# Mutating a two-helix minibinder against ComFB

Target, the competence protein ComFB from Cyanobacteriota: MLNRNSSSPKVYHNVIELLVTEEVQEQLKKVPHNLQPYIEPVEVATYALNRLPALYASSEEGQKRQLKYARQQLQEQITLAVRQGIMAVQRDPIRNSTPLSWISDDRLEAAQRALEALRLVLNRPDLSWETLVPVVRQALYKAARKQKH

Starting binder, 75 residues: NNGGFPSPAALRRFLRERRNALAASFSLQRSLIRFFDAVENDPELTDADAERMMASTMRKAEKLLRAYHRFKAAA

Computed backbone of the complex, before any changes:
């Protein structure tokens, strides 16, 4: 996993992102528990943000003002856009470019964890999926030979 | 891979296959640990018992590899 560094302060913030993030979290609580693992919050937020106006602020006072405006005037649009995003993610949950990040990360994480565990059990830090079977075979025969001596 | 999201059923199948691959990994790990412990600590382990445990462990390794390939291909 690459080291993540954040060195750049943002000059401007889209305050709609804050409200969308809140709304996604609130609406996901209402989704049936058995469906929640299938709905990626970032994909829902992305869907919603692409369908909402942006409101930028560069100061704390401006952010408070724009948030107040958005809650009063745009909340219904935000609620609808998030609901539509949840429905859209469920209807078409695989995309070549967009879902690859969360599907790939989850898949890679599971495979990496399995391989790392086996590396420890076999004491073979170089174990790969391509060498799994021959390495296991070698380890079993080596252990059996040691007992016979 | 195709350019769209899977149906909800296809996504649930994908996640189920991932869970099954993890279970296969744990089964192999347990089988390896059990064999190494028996070889090191059981002076009554016969050659036949050791061969059966090795064959069973190898079947689990092959099963895990097949599960990984199905999982990788489904993505």
């Amino acid at each position: 996993m690459l080291n993540r560094n954040s060195s750049s302060p943002k000059v401007y913030h889209n305050v709609i992102e804050l409200l969308v993030t809140e709304e996604v979290q609130e609406q996901l609580k209402k989704v049936p528990h058995n469906l929640q693992p299938y709905i990626e919050p970032v994909e829902v937020a992305t869907y919603a943000l692409n369908r909402l106006p942006a409101l930028y602020a560069s100061s704390e006072e401006g952010q408070k003002r724009q948030l107040k405006y958005a809650r009063q005037q745009l909340q219904e649009q935000i609620t609808l856009a998030v609901r539509q995003g949840i429905m859209a993610v469920q209807r078409d949950p695989i995309r070549n470019s967009t879902p690859l990040s969360w599907i790939s990360d989850d898949r890679l994480e599971a495979a990496q964890r399995a391989l790392e565990a086996l590396r420890l059990v076999l004491n073979r830090p170089d174990l790969s999926w391509e060498t799994l079977v021959p390495v296991v075979r070698q380890a079993l025969y080596k252990a059996a030979r040691k007992q016979k001596h | 891979n195709n350019g769209g999201f899977p149906s909800p059923a296809a996504l649930r199948r994908f996640l189920r296959e991932r869970r099954n691959a993890l279970a296969a990994s744990f089964s192999l790990q347990r089988s390896l640990i059990r064999f190494f412990d028996a070889v090191e600590n059981d002076p009554e382990l016969t050659d036949a018992d050791a061969e059966r445990m090795m064959a069973s462990t190898m079947r689990k390794a092959e099963k895990l590899l097949r599960a990984y390939h199905r999982f990788k291909a489904a993505a």

The site was largely helical and hydrophobic. Binder helix 1 lay against target L118, V121, L122, L140 and A143, with its early turns near target Y38, I103 and D106. Binder helix 2 covered a stretch from target W129 to Y141 and ended beside target R107 and A111. All structures and outcomes here were computed, not measured in an assay. Each trial mutated the best design so far, the incumbent, and was compared with it.

## Trial 1: M54I

Binder M54, on helix 2, rested against target L140 and Y141. With isoleucine there, predicted affinity was essentially unchanged, and the starting design remained the incumbent. I54 kept both neighbours in a shifted pose, which suggested that either hydrophobic shape could cover this patch.

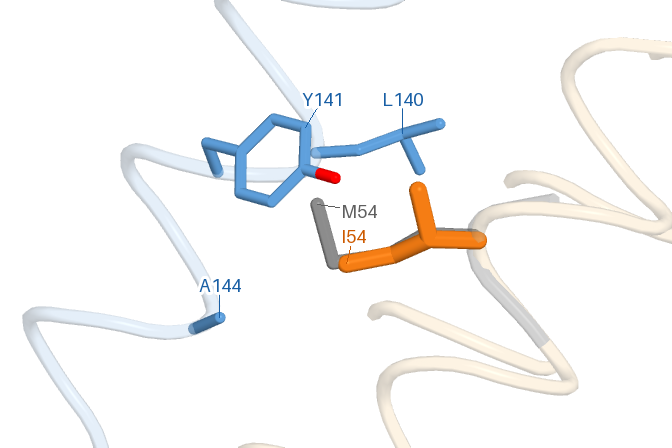
M54I near target L140, Y141 and A144, with the old side chain in gray, the new one in orange and target residues in blue. Only one of the repeated predictions is pictured each time, with dashes for its possible hydrogen bonds; the text goes by what most predictions agree on, which may be fewer bonds.

## Trial 2: F36V

The ring of binder F36, on helix 1, met target A139 and A143. F36V scored about level with the incumbent and was not kept. Valine only grazed A143, and binder L32 and V39 lost some packing, while binder Y68 reached target L108. That gain may have offset the losses.

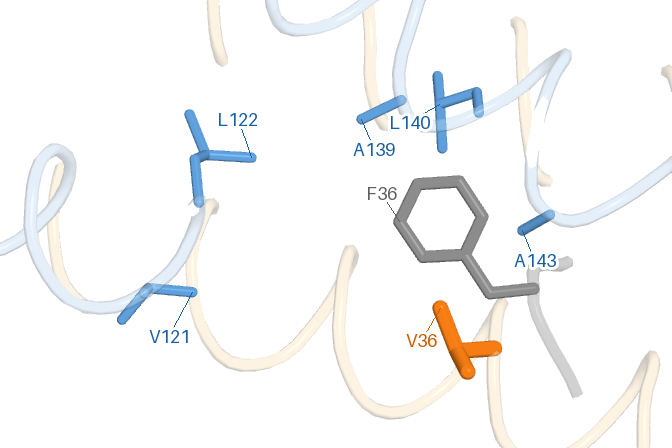
F36V among target V121, L122, A139, L140 and A143.

## Trial 3: E62L

Binder E62, on helix 2, only brushed target V133. Replacing it with leucine left computed binding about where it was, so glutamate stayed. L62 made fuller contact with V133, but the pose moved, separating binder R18 from target D106 and binder L64 from target L132. The local gain apparently came at a cost elsewhere.

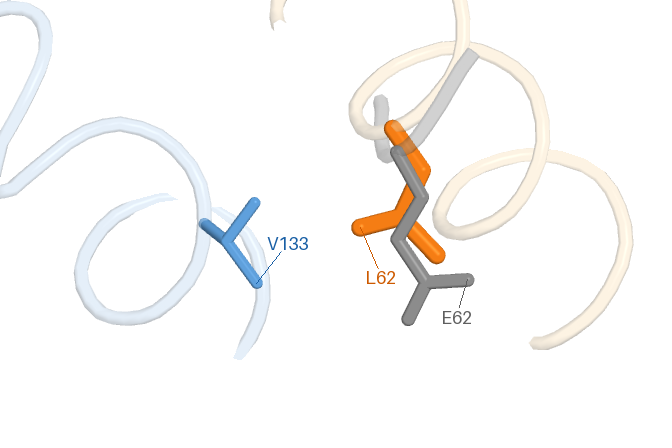
E62L beside target V133.

## Trial 4: R18F

Binder R18, on helix 1, formed a salt bridge with target D106. Predicted affinity was lower for R18F, and the mutation was dropped. The ring settled on target A110, while binder L11 and L15 left target Y38. Losing the charge pair may have contributed, although the same bridge had disappeared without a net penalty in trial 3. The ring's bulk could also have mattered.

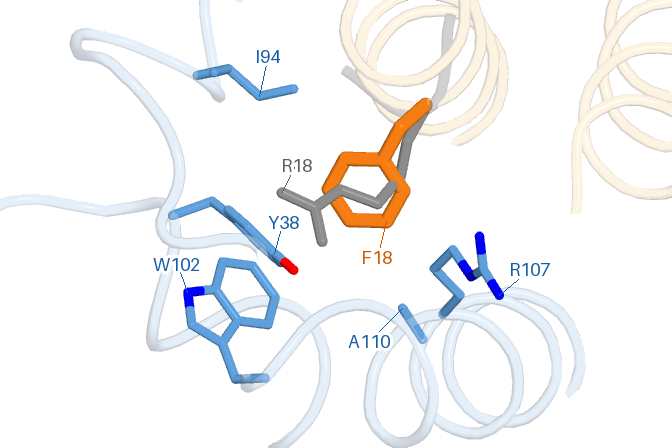
R18F with target Y38, I94, W102, R107 and A110.

## Trial 5: A61S

The methyl group of binder A61, on helix 2, sat against target V136. Serine made no clear difference to computed binding and was not adopted. S61 still met V136, probably because it was nearly as small as alanine. Binder L11 and L15 again left target Y38, suggesting that those contacts counted for little.

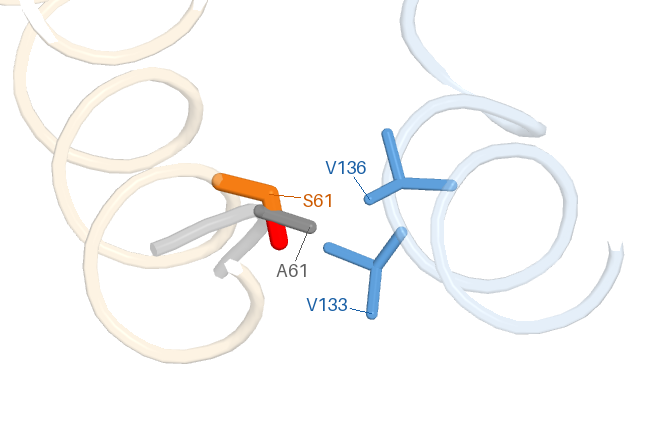
A61S next to target V133 and V136.

## Trial 6: L11A/L64F

Binder L11, on helix 1, touched target Y38, and binder L64, on helix 2, lay against target W129 and L132. With L11A/L64F, computed binding went down sharply, and the incumbent stood. No reliable pose emerged, so the new contacts could not be read. A phenyl ring might have crowded the space by W129, but its effect could not be separated from that of shortening L11.

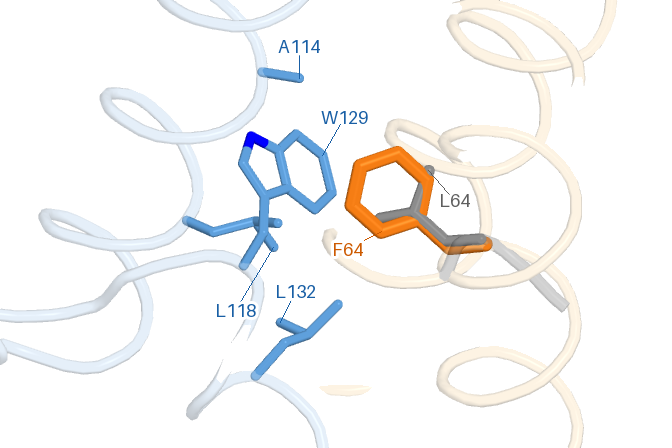
L64F laid onto the earlier design's pose, with target A114, L118, W129 and L132.

## Trial 7: F14I/E62S

Binder F14, on helix 1, contacted target I103, while binder E62 skimmed target V133. The double mutant scored about the same as the incumbent and was set aside. In a shifted pose, I14 met target R107 and S62 stayed at the fringe of V133. Neither position appeared to need its original side chain, though opposing effects could have cancelled.

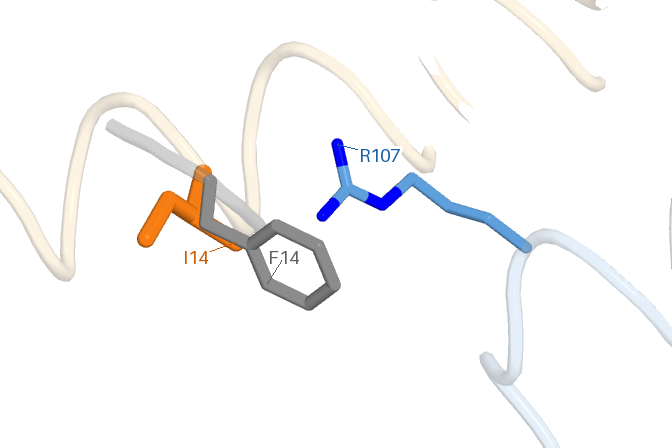
F14I beside target R107.

## Trial 8: F5Y

Binder F5, in the N-terminal loop, leaned on target I94 and P99. Adding a hydroxyl with F5Y left predicted affinity about level, and F5 was retained. The pose moved, leaving tyrosine with just a glancing contact to target N96. The ring's original packing therefore seemed dispensable.

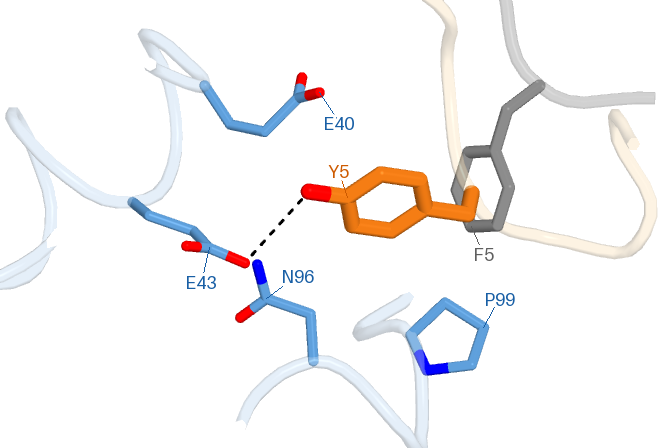
F5Y with target E40, E43, N96 and P99.

## Trial 9: L22N/A50V

Binder L22, on helix 1, lightly touched target A110, and binder A50, on helix 2, had no consistent target partner. Predicted affinity was higher with L22N/A50V, which became the incumbent. N22 still only grazed A110, and V50 just reached target A144 and Q147. As the pose shifted, binder F5 gained target R91 and binder Y68 gained target L108, while binder L11 and L64 lost target Y38 and L132, respectively.

Such light contacts at the mutated positions did not explain the gain. The binder may have seated better overall, but neither mutation could be credited alone.

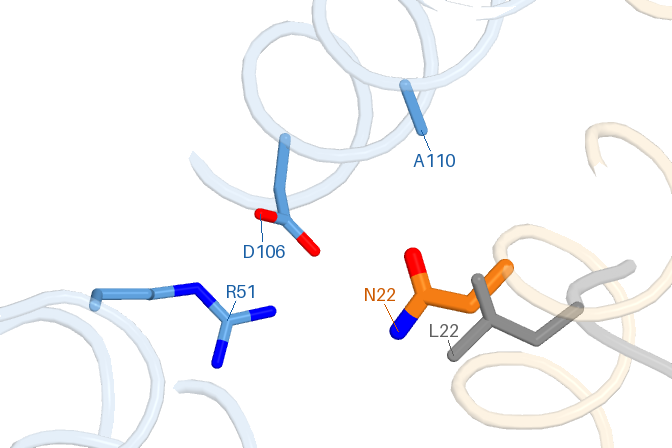
L22N with target R51, D106 and A110.

## Trial 10: F71L

In the new incumbent, binder F71, near the end of helix 2, lay across target R107 and L108. Computed binding went up with leucine, and F71L was carried forward. L71 kept the contact with L108, and binder A75 formed a backbone hydrogen bond to target R107. Binder L64 regained target L132, and binder R18 met target A110. In exchange, binder E17 lost a salt bridge to R107 and binder Y68 left L108. The smaller side chain probably let the helix end settle more comfortably against this target loop.

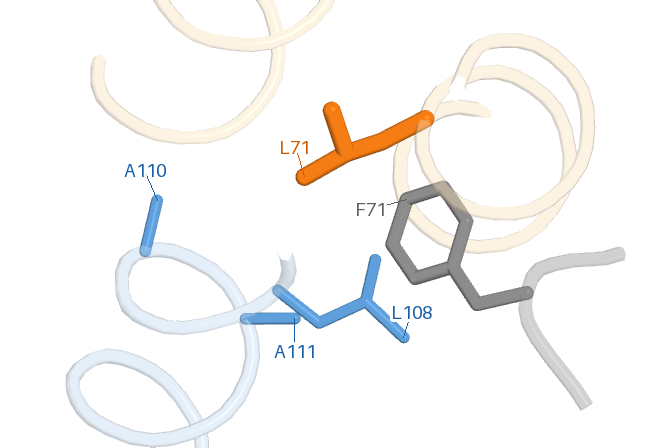
F71L near target L108, A110 and A111.

## Trial 11: L64I

Binder L64 was once more nestled against target W129 and L132. Its isomer, isoleucine, scored far below the incumbent and was rejected. I64 held W129 but lost L132. The pose shifted, binder Q29 moved from target L118 to V121, and the hydrogen bond from binder A75 to target R107 disappeared. Because the two side chains are similarly hydrophobic, shape was the likely cause: isoleucine branches closer to the backbone and may have fitted this spot poorly.

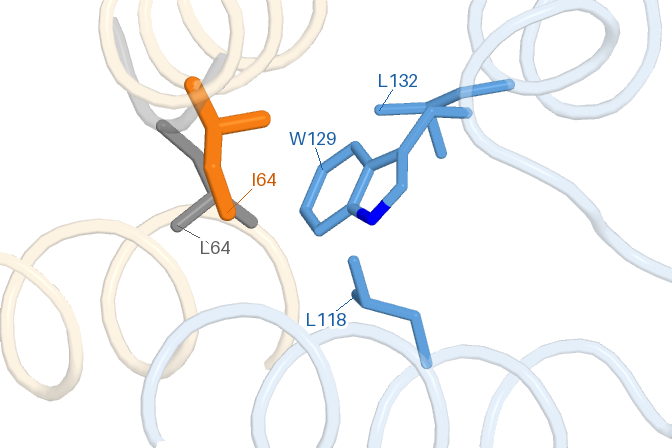
L64I among target L118, W129 and L132.

## Trial 12: A21V

Binder A21, on helix 1, made no lasting contact with the target. A21V scored above the incumbent and replaced it, joining L22N, A50V and F71L. With some movement of the pose, V21 reached target A110. An alanine on a target helix leaves room for a larger partner, and valine's extra methyl groups plausibly filled that gap.

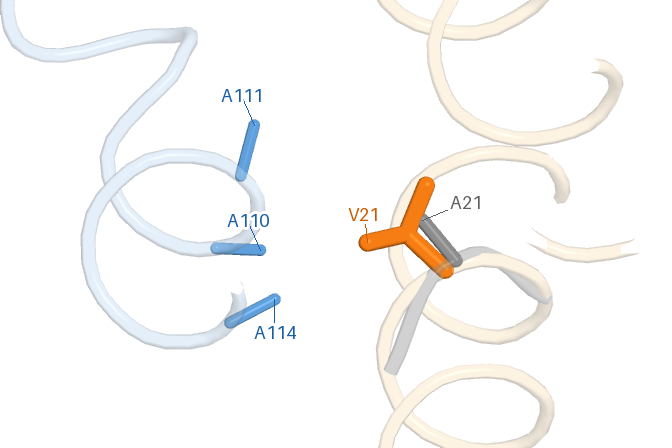
A21V near target A110, A111 and A114.

## Trial 13: L11W/V21S

By this point binder L11 rested on target P99, and binder V21 on target A110. Predicted affinity was much lower with L11W/V21S, so neither mutation was kept. Neither new side chain found a stable partner. Binder P6 and F14 came away from target W102, and binder S25 from target A114, although binder D47 gained a salt bridge to target K148. Removing valine's packing was a plausible cause given trial 12, but the bulky tryptophan could also have displaced this end of helix 1.

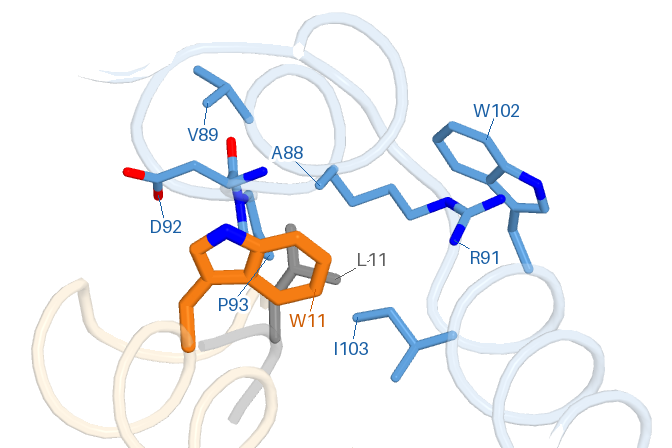
L11W with nearby target residues including R91, P93, W102 and I103.

## Trial 14: F35L/Y68F

Binder F35, on helix 1, touched target L140, and binder Y68, on helix 2, touched target A111 and W129. Computed binding held steady with F35L/Y68F, leaving the incumbent in place. Both replacements kept those partners, although binder F36 lost target A139 and binder V39 lost target A143. Hydrophobic coverage seemed sufficient, with no evident need for the ring at 35 or the hydroxyl at 68.

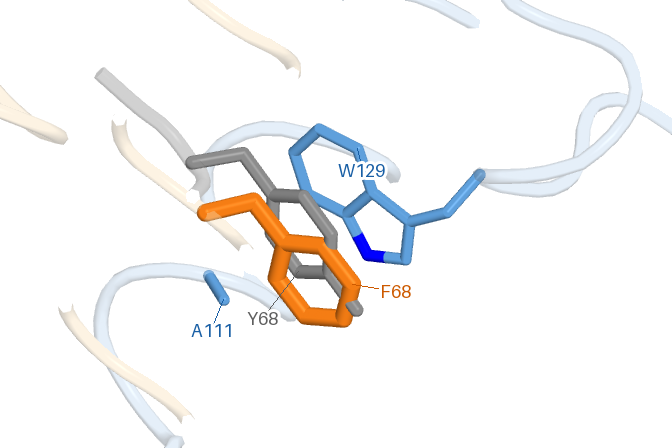
Y68F beside target A111 and W129.

## Trial 15: F5L/T57D

Binder F5 no longer had a regular target contact, while binder T57, on helix 2, adjoined target L140. F5L/T57D scored on a par with the incumbent and was not taken forward. L5 remained unengaged, and D57 still met L140 in a shifted pose. Position 57 may have been exposed enough for a carboxylate to stay solvated beside the leucine.

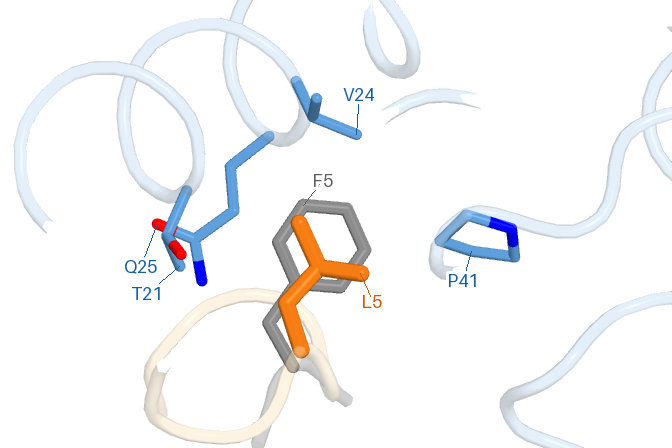
F5L with target T21, V24, Q25 and P41.

## Trial 16: V39T

Binder V39, late in helix 1, contacted target A143 and Q147. Predicted affinity hardly moved with threonine, and valine stayed. T39 preserved both contacts, and binder F35 also reached A143. Threonine has nearly the shape of valine, and this edge of the site apparently tolerated its hydroxyl.

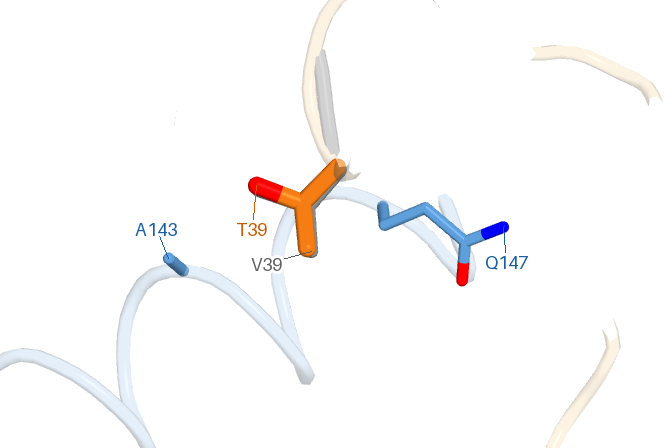
V39T next to target A143 and Q147.

## Trial 17: L11F

Binder L11 still lay against target P99. Phenylalanine brought no appreciable change in computed binding, and the incumbent was retained. F11 met target W102 as binder P6 left it. Binder G4 gained a backbone hydrogen bond to target R107, which binder F5 now touched too. The N-terminal region seemed able to trade one set of contacts for another of similar value.

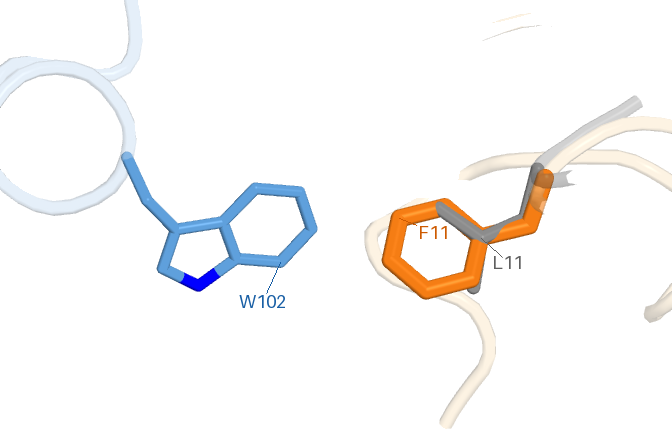
L11F beside target W102.

## Trial 18: S25D/L71I

Binder S25, on helix 1, sat against target A114, and binder L71 against target L108. Computed binding went down with S25D/L71I, and the pair was discarded. D25 stayed on A114, while I71 touched both target R107 and L108. In the shifted pose, binder P6 and F14 lost target W102 and binder Q29 lost target L118, even as binder E17 and R18 formed salt bridges to target R107 and D106, respectively. A charge against nonpolar A114, altered branching at 71, or both could have been responsible.

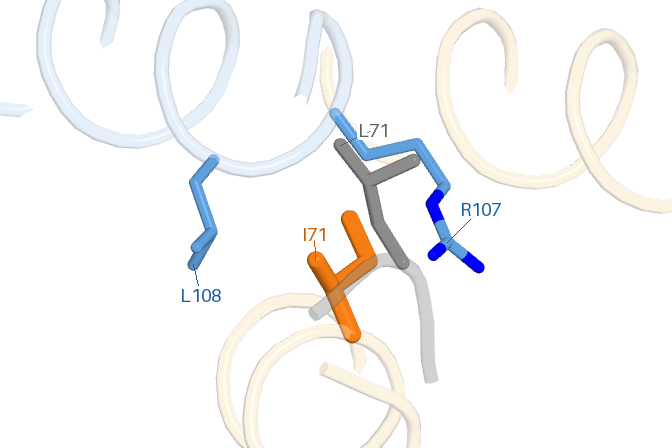
L71I near target R107 and L108.

## The final design

The best design was the incumbent from trial 12, carrying A21V/L22N/A50V/F71L. Its predicted affinity was far higher than that of the starting binder, and its interface was modelled with confidence.

Final sequence: NNGGFPSPAALRRFLRERRNVNAASFSLQRSLIRFFDAVENDPELTDADVERMMASTMRKAEKLLRAYHRLKAAA

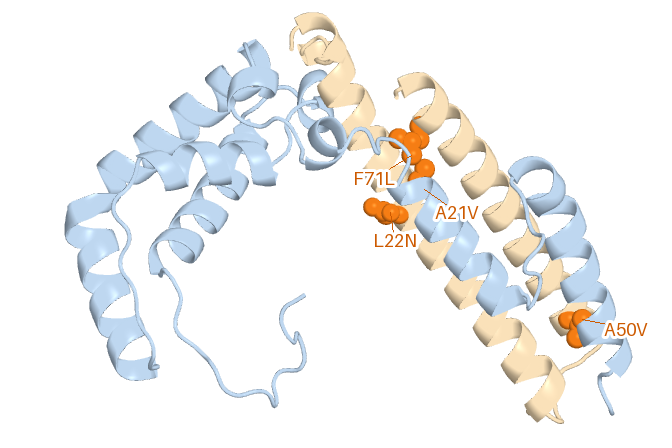
The final complex, with the target in pale blue, the binder in pale orange and the A21V, L22N, A50V and F71L side chains as orange spheres.

## What ComFB wants from a binder

The predictions favored a broad hydrophobic face built from both helices. On helix 1, binder L28, L32, I33, F35 and F36 covered target L118, V121, L122, A139, L140 and A143. On helix 2, binder M54, M58, A61, L64, L65 and Y68 followed the target surface from Y141 back to W129. Several of these, including L32 and M58, were never mutated, so their importance rested on contacts alone.

The clearest preferences were for aliphatic side chains of a particular size and shape: leucine at binder 64 against target W129 and L132, leucine over phenylalanine at 71 against target L108, and valine over alanine at 21 against target A110. Asparagine at 22 and valine at 50 were favored as a pair. Binder positions 5, 14, 35, 36, 39, 54, 57, 61, 62 and 68 accepted the replacements tried, some only tested in pairs, with little predicted effect.

The predictions argued strongly against isoleucine at binder 64, and also against phenylalanine at 18. They disfavored L11A/L64F and L11W/V21S heavily and S25D/L71I less so, without isolating either member of any pair. New salt bridges appeared in several variants whose computed binding fell, so the predictions favored preserving close nonpolar fit over gaining charge pairs around it.